Scientist: The starting design is a nanobody against the toxin HicA from Campylobacterales.

Target: MASKDKLLKRIQNNPKAVSFADLQKLLEYNGFVLDRVKGSHHTFYKGDITFTIPYRKPVKEIYVKIALKFIQGDNQ

Starting nanobody: EVQLVESGGGLVQAGGSLRLSCVASGIISSIRVMAWYRQPPGNERDWVATIYDDLISYADSVKGRFTVSRDNAKNTLYLQMNSLEPEDTATYYCWDDRDTIWGQGTLVTVSS

Modelled complex:
């Protein structure tokens, strides 16, 4: 079983307790690249999509849910 | 280039309501992550709400009193603020994820 599949499942099961590092790994596994950091705001891109996440411990749930929509939307 | 212009701020009594608008120019029909922030006098900028598609989340301090909505045809994001309290006094900023840009802000003052 691929480690990115375990990470995705863990994040889906508990989106309120996701570390920034884990969310970044999930994004990178799915083709996002860290573009820039301004203060706490980390901007990732994939093609024409950009997505900015404020650093926080844990990451605010809304940003986790948005990331999942980007990743799962590509599969549909 | 994307530009954000906030409006609708002003002086309001505690318990009152205001509706803020944020007009985004240069954005064509895409669903985007947008947010409202506020900066109380002498303090750091605080998160208020984030919207993307059908996902909306609010800071605990504003839940039940503030409502975010948008009109994609007008490229406009709204913040309806009800039951305003003096603690809501701040400059309110619109934010767009595309270029990590901020508007110039609109001042809301809530008096007791």
């Amino acid at each position: 079983m691929a480690s990115k599949d375990k990470l995705l499942k863990r994040i889906q099961n508990n989106p309120k307790a996701v570390s920034f590092a884990d969310l970044q790994k999930l994004l990178e596994y799915n083709g996002f690249v860290l573009d820039r950091v301004k203060g706490s705001h980390h901007t990732f891109y994939k093609g024409d999509i950009t997505f900015t996440i404020p650093y926080r411990k844990p990451v605010k749930e809304i940003y986790v849910k948005i990331a999942l929509k980007f990743i799962q939307g590509d599969n549909q | 280039e994307v530009q954000l212009v906030e409006s609708g701020g002003g002086l309001v009594q505690a318990g009152g309501s205001l509706r803020l608008s944020c007009v985004a120019s240069g954005i064509i029909s895409s669903i985007r992550v947008m947010a409202w922030y506020r900066q109380p006098p002498g303090n750091e900028r605080d998160w208020v709400a984030t919207i993307y598609d059908d996902l909306i989340s609010y800071a605990d301090s504003v839940k039940g009193r503030f409502t975010v909505s948008r009109d994609n045809a007008k490229n406009t994001l709204y913040l309806q603020m009800n039951s305003l309290e003096p603690e809501d006094t701040a400059t309110y900023y619109c934010w767009d994820d595309r270029d990590t840009i901020w508007g110039q802000g609109t001042l809301v003052t809530v008096s007791s």

Numbering runs sequentially along each chain, not by an antibody scheme. How does the binder sit?

Colleague: Its CDR2 lies along a target helix, with binder Thr50, Tyr52, Leu55 and Ser57 covering the stretch from target Ile62 to Phe70. Binder Asp53 and Asp54 form salt bridges with target Lys69. Val33 in CDR1 touches target Phe51 and Ile66, while CDR3 meets the target's strands around His41 and Thr52. The structures and the effects of swaps are all computed, not measured.

Scientist: What happens with L55Y and I56Y in CDR2?

Colleague: The pair is predicted to destabilize the complex. Binder Leu55 nestles among target Ile62, Lys65, Ile66 and Lys69, while its neighbor Ile56 only grazes the helix. The tyrosines may be too bulky, but this candidate cannot be placed reliably enough to tell.

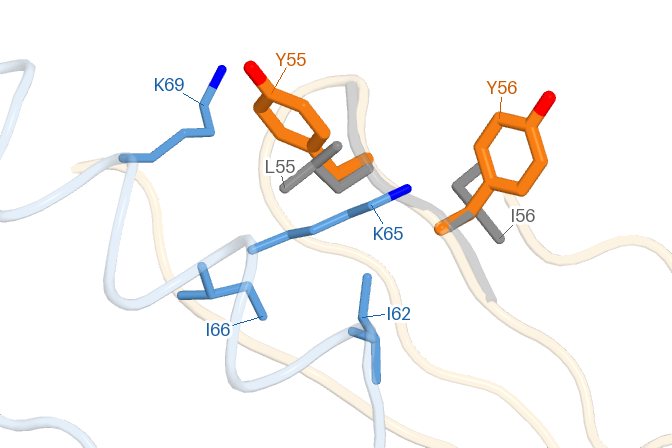
L55Y and I56Y, overlaid on the earlier pose near target Ile62, Lys65, Ile66 and Lys69, with old side chains gray, new ones orange and target residues blue. Each close-up shows one of several predicted models, with close polar atoms joined by dashes; some don't hold up in repeat predictions, and the text doesn't count them.

Scientist: And V33I in CDR1 with D97N in CDR3?

Colleague: These are predicted to stabilize the complex greatly, and they go into the working design. Ile33 keeps valine's contacts with target Phe51 and Ile66 and also reaches Phe70, plausibly filling a hydrophobic patch better. Asn97 drops aspartate's charge and its contact with target Phe51, but hydrogen-bonds with target Thr52. Binder Arg98 now rests on target Thr50, although binder Tyr37 loses its hydrogen bond to target His41. Neither swap can take the credit alone.

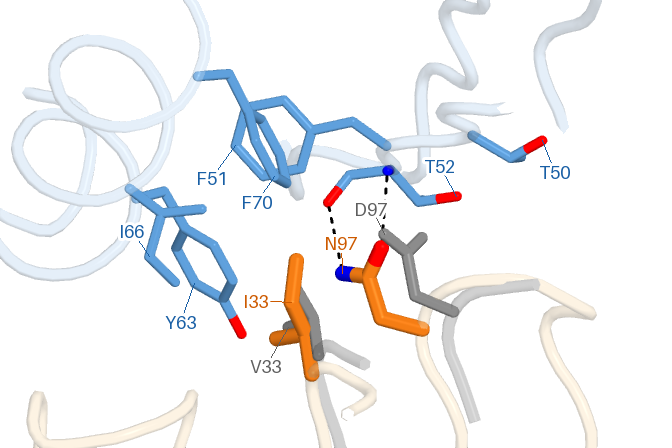
V33I and D97N beside target Phe51, Thr52, Ile66 and Phe70.

Scientist: What about I31K, D53I, D99N and T100V together?

Colleague: The set is predicted to stabilize the complex and is carried forward. Val100 trades threonine's hydroxyl for a methyl and adds target His41 to its contact with Thr52, which may suit that strand surface. Binder position 31 stays clear of the target, and 99 still only brushes target Arg36. Binder positions 53 and 54 both lose their salt bridges to target Lys69, so those appear dispensable.

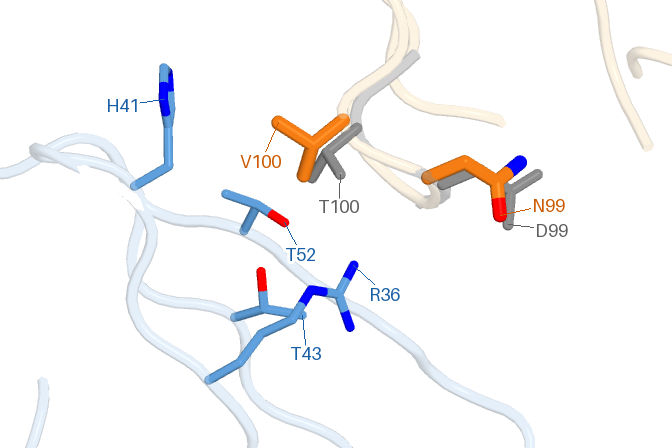
T100V and D99N near target Arg36, His41 and Thr52.

Scientist: How do I33V, I56M, W95Y and R98S fare?

Colleague: They are predicted to destabilize the complex severely. Val33 no longer reaches target Phe70, Met56 makes no lasting contact, and Tyr95 loses tryptophan's hold on target His41 and Thr52. The working design's Arg98 hydrogen-bonds to target Thr50 and the backbone of Asp48, whereas serine hardly reaches Thr50. Smaller side chains probably leave several parts of the site uncovered.

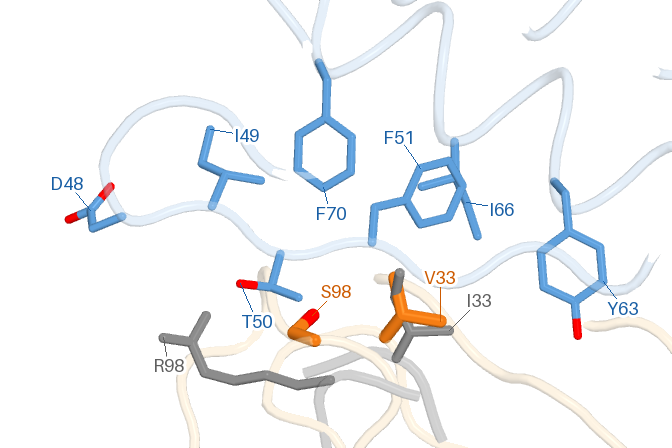
I33V and R98S with target Asp48, Thr50, Phe51, Ile66 and Phe70.

Scientist: Suppose we take L55D, S57Y, R98K and V100P.

Colleague: Marked destabilization is predicted, with no dependable binding arrangement. Aspartate puts a charge where binder Leu55 lies against target Lys65 and Lys69, tyrosine adds bulk near target Ile62, and proline constrains CDR3. Any of these, or the loss of Arg98, could contribute.

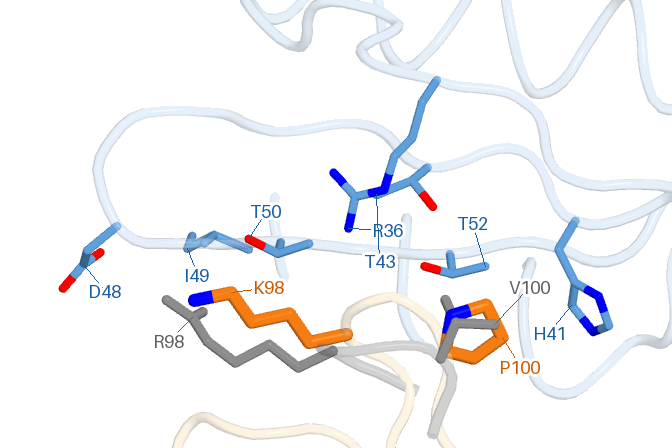
R98K and V100P near target His41, Asp48, Thr50 and Thr52.

Scientist: And D54S, L55Y, S57P and R98A?

Colleague: That candidate is predicted to destabilize the complex substantially. Tyr55 and Pro57 still touch the target helix and Ser54 stays clear, but Ala98 cannot make arginine's side-chain hydrogen bonds. Binder Trp47 loses target Lys60, and binder Thr50 loses target Ile62 and its hydrogen bond to Tyr63. New contacts, including a salt bridge from binder Lys31 to target Asp48, apparently fail to compensate.

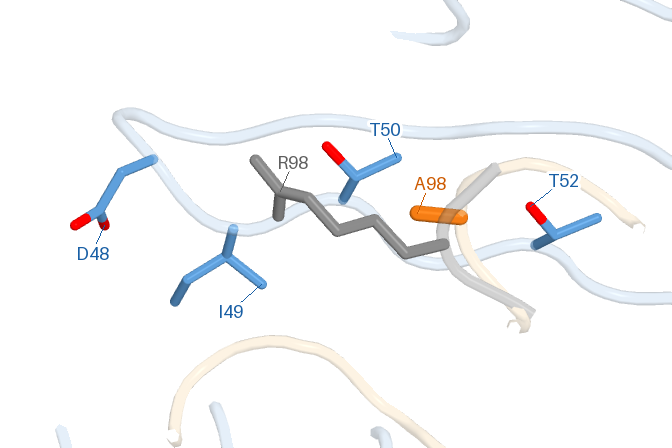
R98A beside target Asp48, Ile49, Thr50 and Thr52.

Scientist: What do I33R, S57D, W95Y and R98S do?

Colleague: They are predicted to destabilize the complex heavily, and the binder's placement becomes uncertain. Arginine at binder position 33 would bring a charge to target Phe51, Ile66 and Phe70, a likely mismatch. Asp57 would also put a charge by target Ile62, and CDR3 loses Trp95 and Arg98, so no single cause stands out.

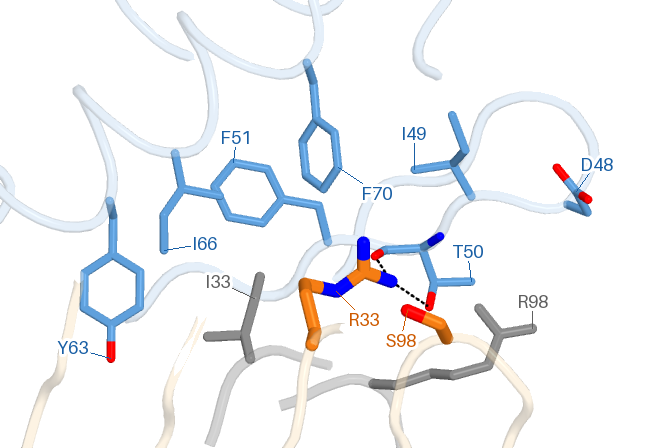
I33R and R98S near target Asp48, Thr50, Phe51, Ile66 and Phe70.

Scientist: How about Y52F in CDR2 with R98K?

Colleague: Predicted stability is essentially unchanged, so the working design stays as it is. Phe52 covers target Ile66, Lys69 and Phe70 just as tyrosine does. Lys98 touches target Thr50 but lacks arginine's hydrogen bonds. Binder Asp54 regains its salt bridge to target Lys69, which may offset that loss.

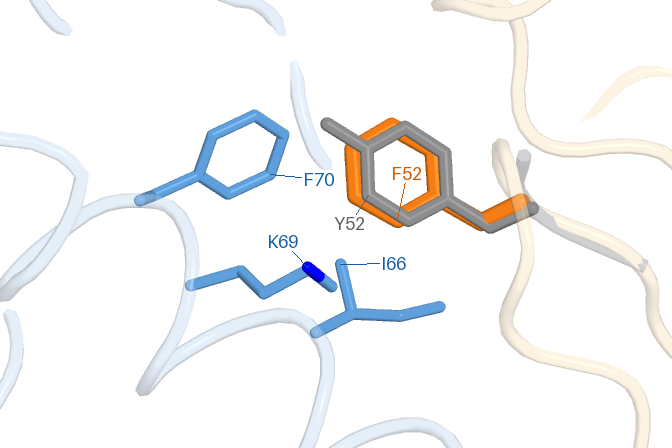
Y52F against target Ile66, Lys69 and Phe70.

Scientist: What does I53A do by itself?

Colleague: It is predicted to stabilize the complex, and Ala53 joins the working design. Neither side chain has a lasting contact with the target, but nearby binder Leu55 regains contact with target Ile62. The smaller residue may let CDR2 settle more comfortably against the helix.

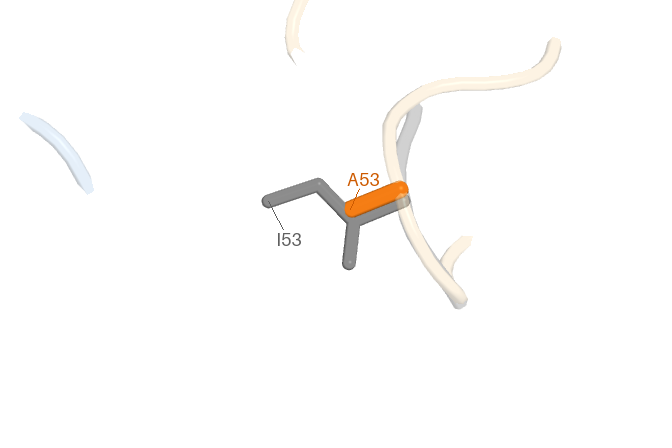
I53A, with no target residue close enough to be drawn.

Scientist: With Ala53 in place, what about Y52F and R98K?

Colleague: This time the pair is predicted to destabilize the complex. Phe52 again keeps the helix contacts and Lys98 again loses the hydrogen bonds to target Asp48 and Thr50, but no salt bridge is gained. The effect of a swap can apparently depend on its surroundings.

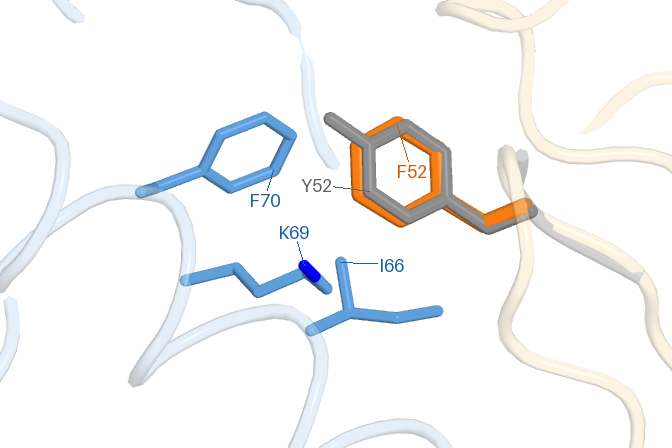
Y52F alongside target Ile66, Lys69 and Phe70.

Scientist: And I56V with R98N?

Colleague: Strong destabilization is predicted. Val56 skims target Ile62 as isoleucine does. The shorter Asn98 hydrogen-bonds to the backbone of target Thr50 but does not reach Asp48, and binder Val100 comes away from target His41 and Thr52. That suggests a shift in CDR3, though either swap could be responsible.

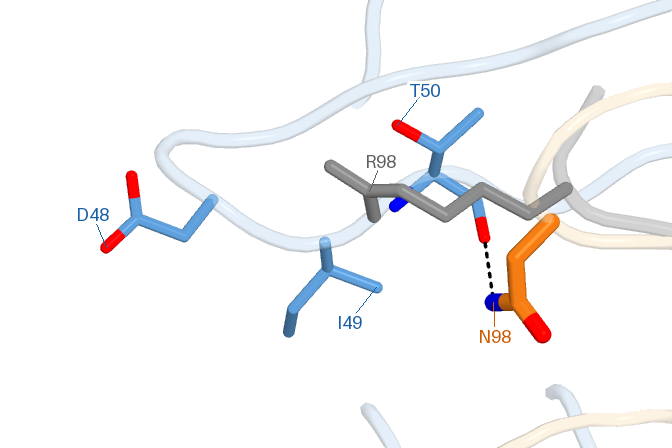
R98N beside target Asp48, Ile49 and Thr50.

Scientist: What about I56M alone?

Colleague: It is predicted to destabilize the complex sharply. Methionine gives up only a glancing contact with target Ile62, yet over in CDR3, Arg98 loses its hydrogen bonds to target Asp48 and Thr50. The local contacts don't explain so large an effect. Isoleucine may help support the binder's shape.

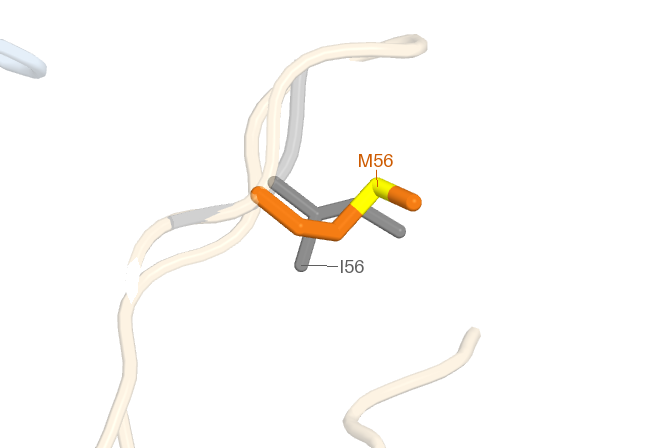
I56M, with no target residue near enough to appear.

Scientist: How do K31M and Y52F turn out?

Colleague: Together they are predicted to destabilize the complex. Binder position 31 remains off the target, and Phe52 keeps target Ile66, Lys69 and Phe70. The candidate loses a charge and a hydroxyl, but the contacts don't reveal which matters.

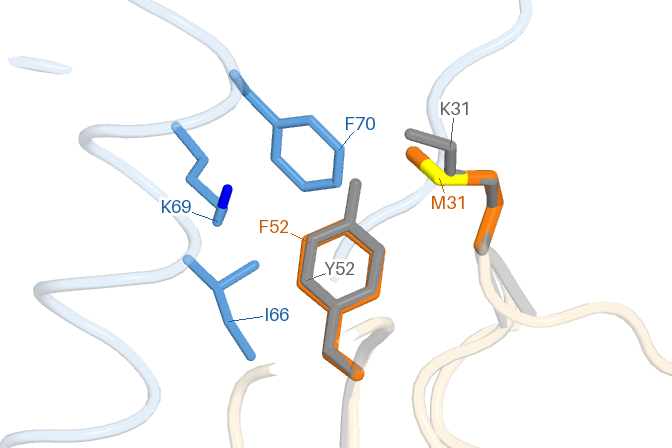
K31M and Y52F, shown with target Ile66, Lys69 and Phe70.

Scientist: And Y52W?

Colleague: Tryptophan there is predicted to destabilize the complex. It touches the same helix residues as tyrosine, but binder Leu55 loses target Lys65, and binder Arg98 loses its hydrogen bond to target Thr50. The larger ring may nudge the binder out of position.

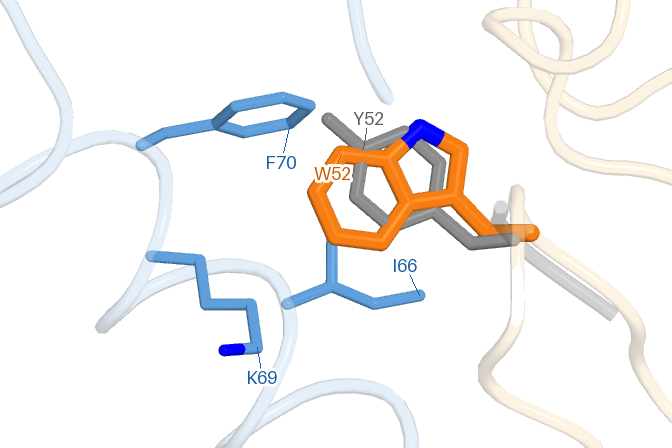
Y52W against target Ile66, Lys69 and Phe70.

Scientist: What comes of I33L with N97F?

Colleague: The prediction is that they destabilize the complex greatly, leaving no trustworthy pose. Leucine branches differently from isoleucine and may fit the patch around target Phe51 less well. Phenylalanine replaces the small polar Asn97 at target Thr52 with a large nonpolar ring. Their effects can't be separated here.

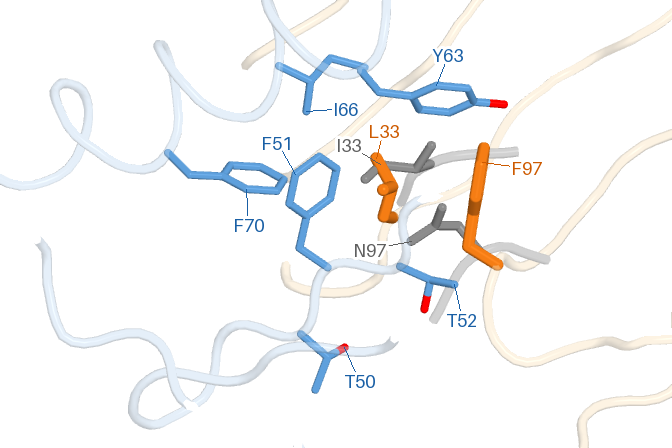
I33L and N97F near target Phe51, Thr52, Ile66 and Phe70.

Scientist: What about R98Y?

Colleague: It is predicted to destabilize the complex considerably. The ring still rests on target Thr50, but the hydrogen bonds to that residue and to the Asp48 backbone disappear. Binder Leu55 picks up target Ile66, evidently not enough. Arginine's reach and hydrogen-bond donors seem to matter more than bulk.

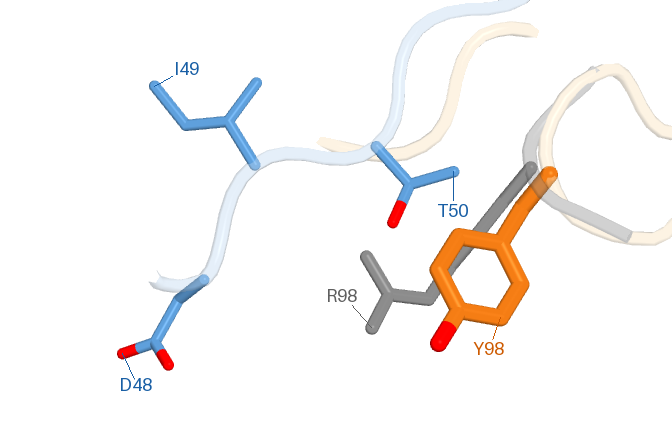
R98Y beside target Asp48, Ile49 and Thr50.

Scientist: And V100I in CDR3?

Colleague: A large destabilization is predicted. Isoleucine keeps valine's contacts with target His41 and Thr52, but binder Arg98 loses its hydrogen bonds to target Asp48 and Thr50. The extra carbon may be enough to displace the loop.

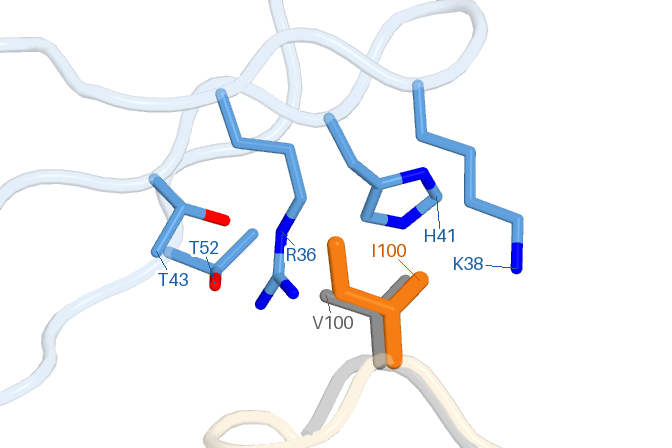
V100I near target His41, Thr43 and Thr52.

Scientist: How does I33Y do?

Colleague: That swap is predicted to destabilize the complex. Tyrosine keeps isoleucine's contacts, adds target Tyr63 and hydrogen-bonds to the backbone of target Thr52. Binder Lys31 and Tyr37 gain contacts too. However, binder Asn97 loses its packing on target Thr52 and its bond to that backbone, and binder Arg98 lets go of target Asp48. The ring seems to make its gains at CDR3's expense.

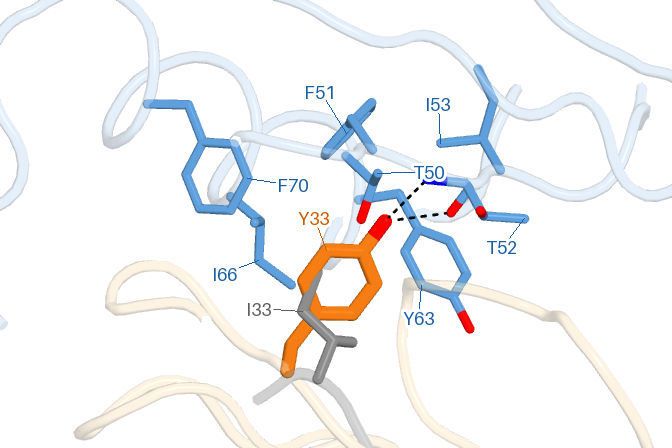
I33Y among target Phe51, Thr52, Tyr63, Ile66 and Phe70.

Scientist: And N97L?

Colleague: Leucine there is predicted to destabilize the complex severely, and the binder cannot be placed with confidence. It is close to asparagine in size, but its side chain cannot hydrogen-bond. The exposed backbone at target Thr52 probably needs a polar partner, which would fit the phenylalanine result too.

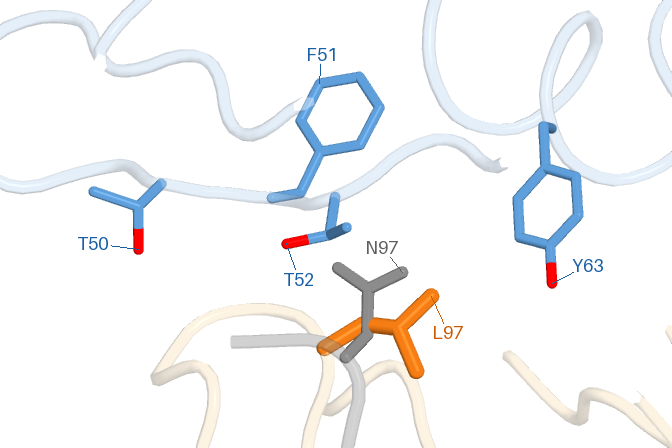
N97L near target Thr50, Phe51, Thr52 and Tyr63.

Scientist: Which design comes out best overall?

Colleague: The one carrying I31K, V33I, D53A, D97N, D99N and T100V. Its complex is predicted to be far more stable than the starting one, though confidence in the modelled interface is only moderate.

Final nanobody: EVQLVESGGGLVQAGGSLRLSCVASGIISSKRIMAWYRQPPGNERDWVATIYADLISYADSVKGRFTVSRDNAKNTLYLQMNSLEPEDTATYYCWDNRNVIWGQGTLVTVSS

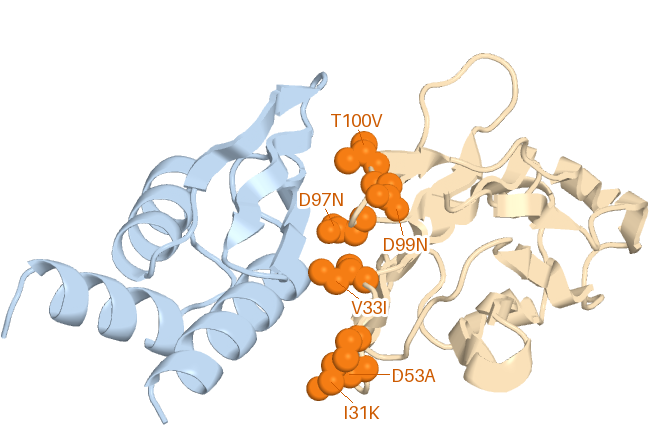
The whole final complex, with the target pale blue, the binder pale orange and side chains that differ from the start as orange spheres.

Scientist: So what does this target want from a binder?

Colleague: The predictions favor nonpolar cover for the target's helix and Phe51, from binder Ile33, Tyr52 and Leu55, flanked by Trp47, Thr50 and Ser57. Along the target's strands, they favor a small polar residue at binder position 97 for Thr52, and arginine at 98 to reach Thr50 and the Asp48 backbone. Binder Trp95 and a compact Val100 cover target His41 and Thr52. At the edge of the site, they prefer alanine to isoleucine at binder position 53, and keep isoleucine at 56.

They disfavor larger side chains at binder positions 33, 52 and 100, nonpolar ones at 97, and replacing Arg98. Above all, they suggest avoiding swaps that disturb CDR3's hydrogen bonds, even when those swaps add contacts elsewhere.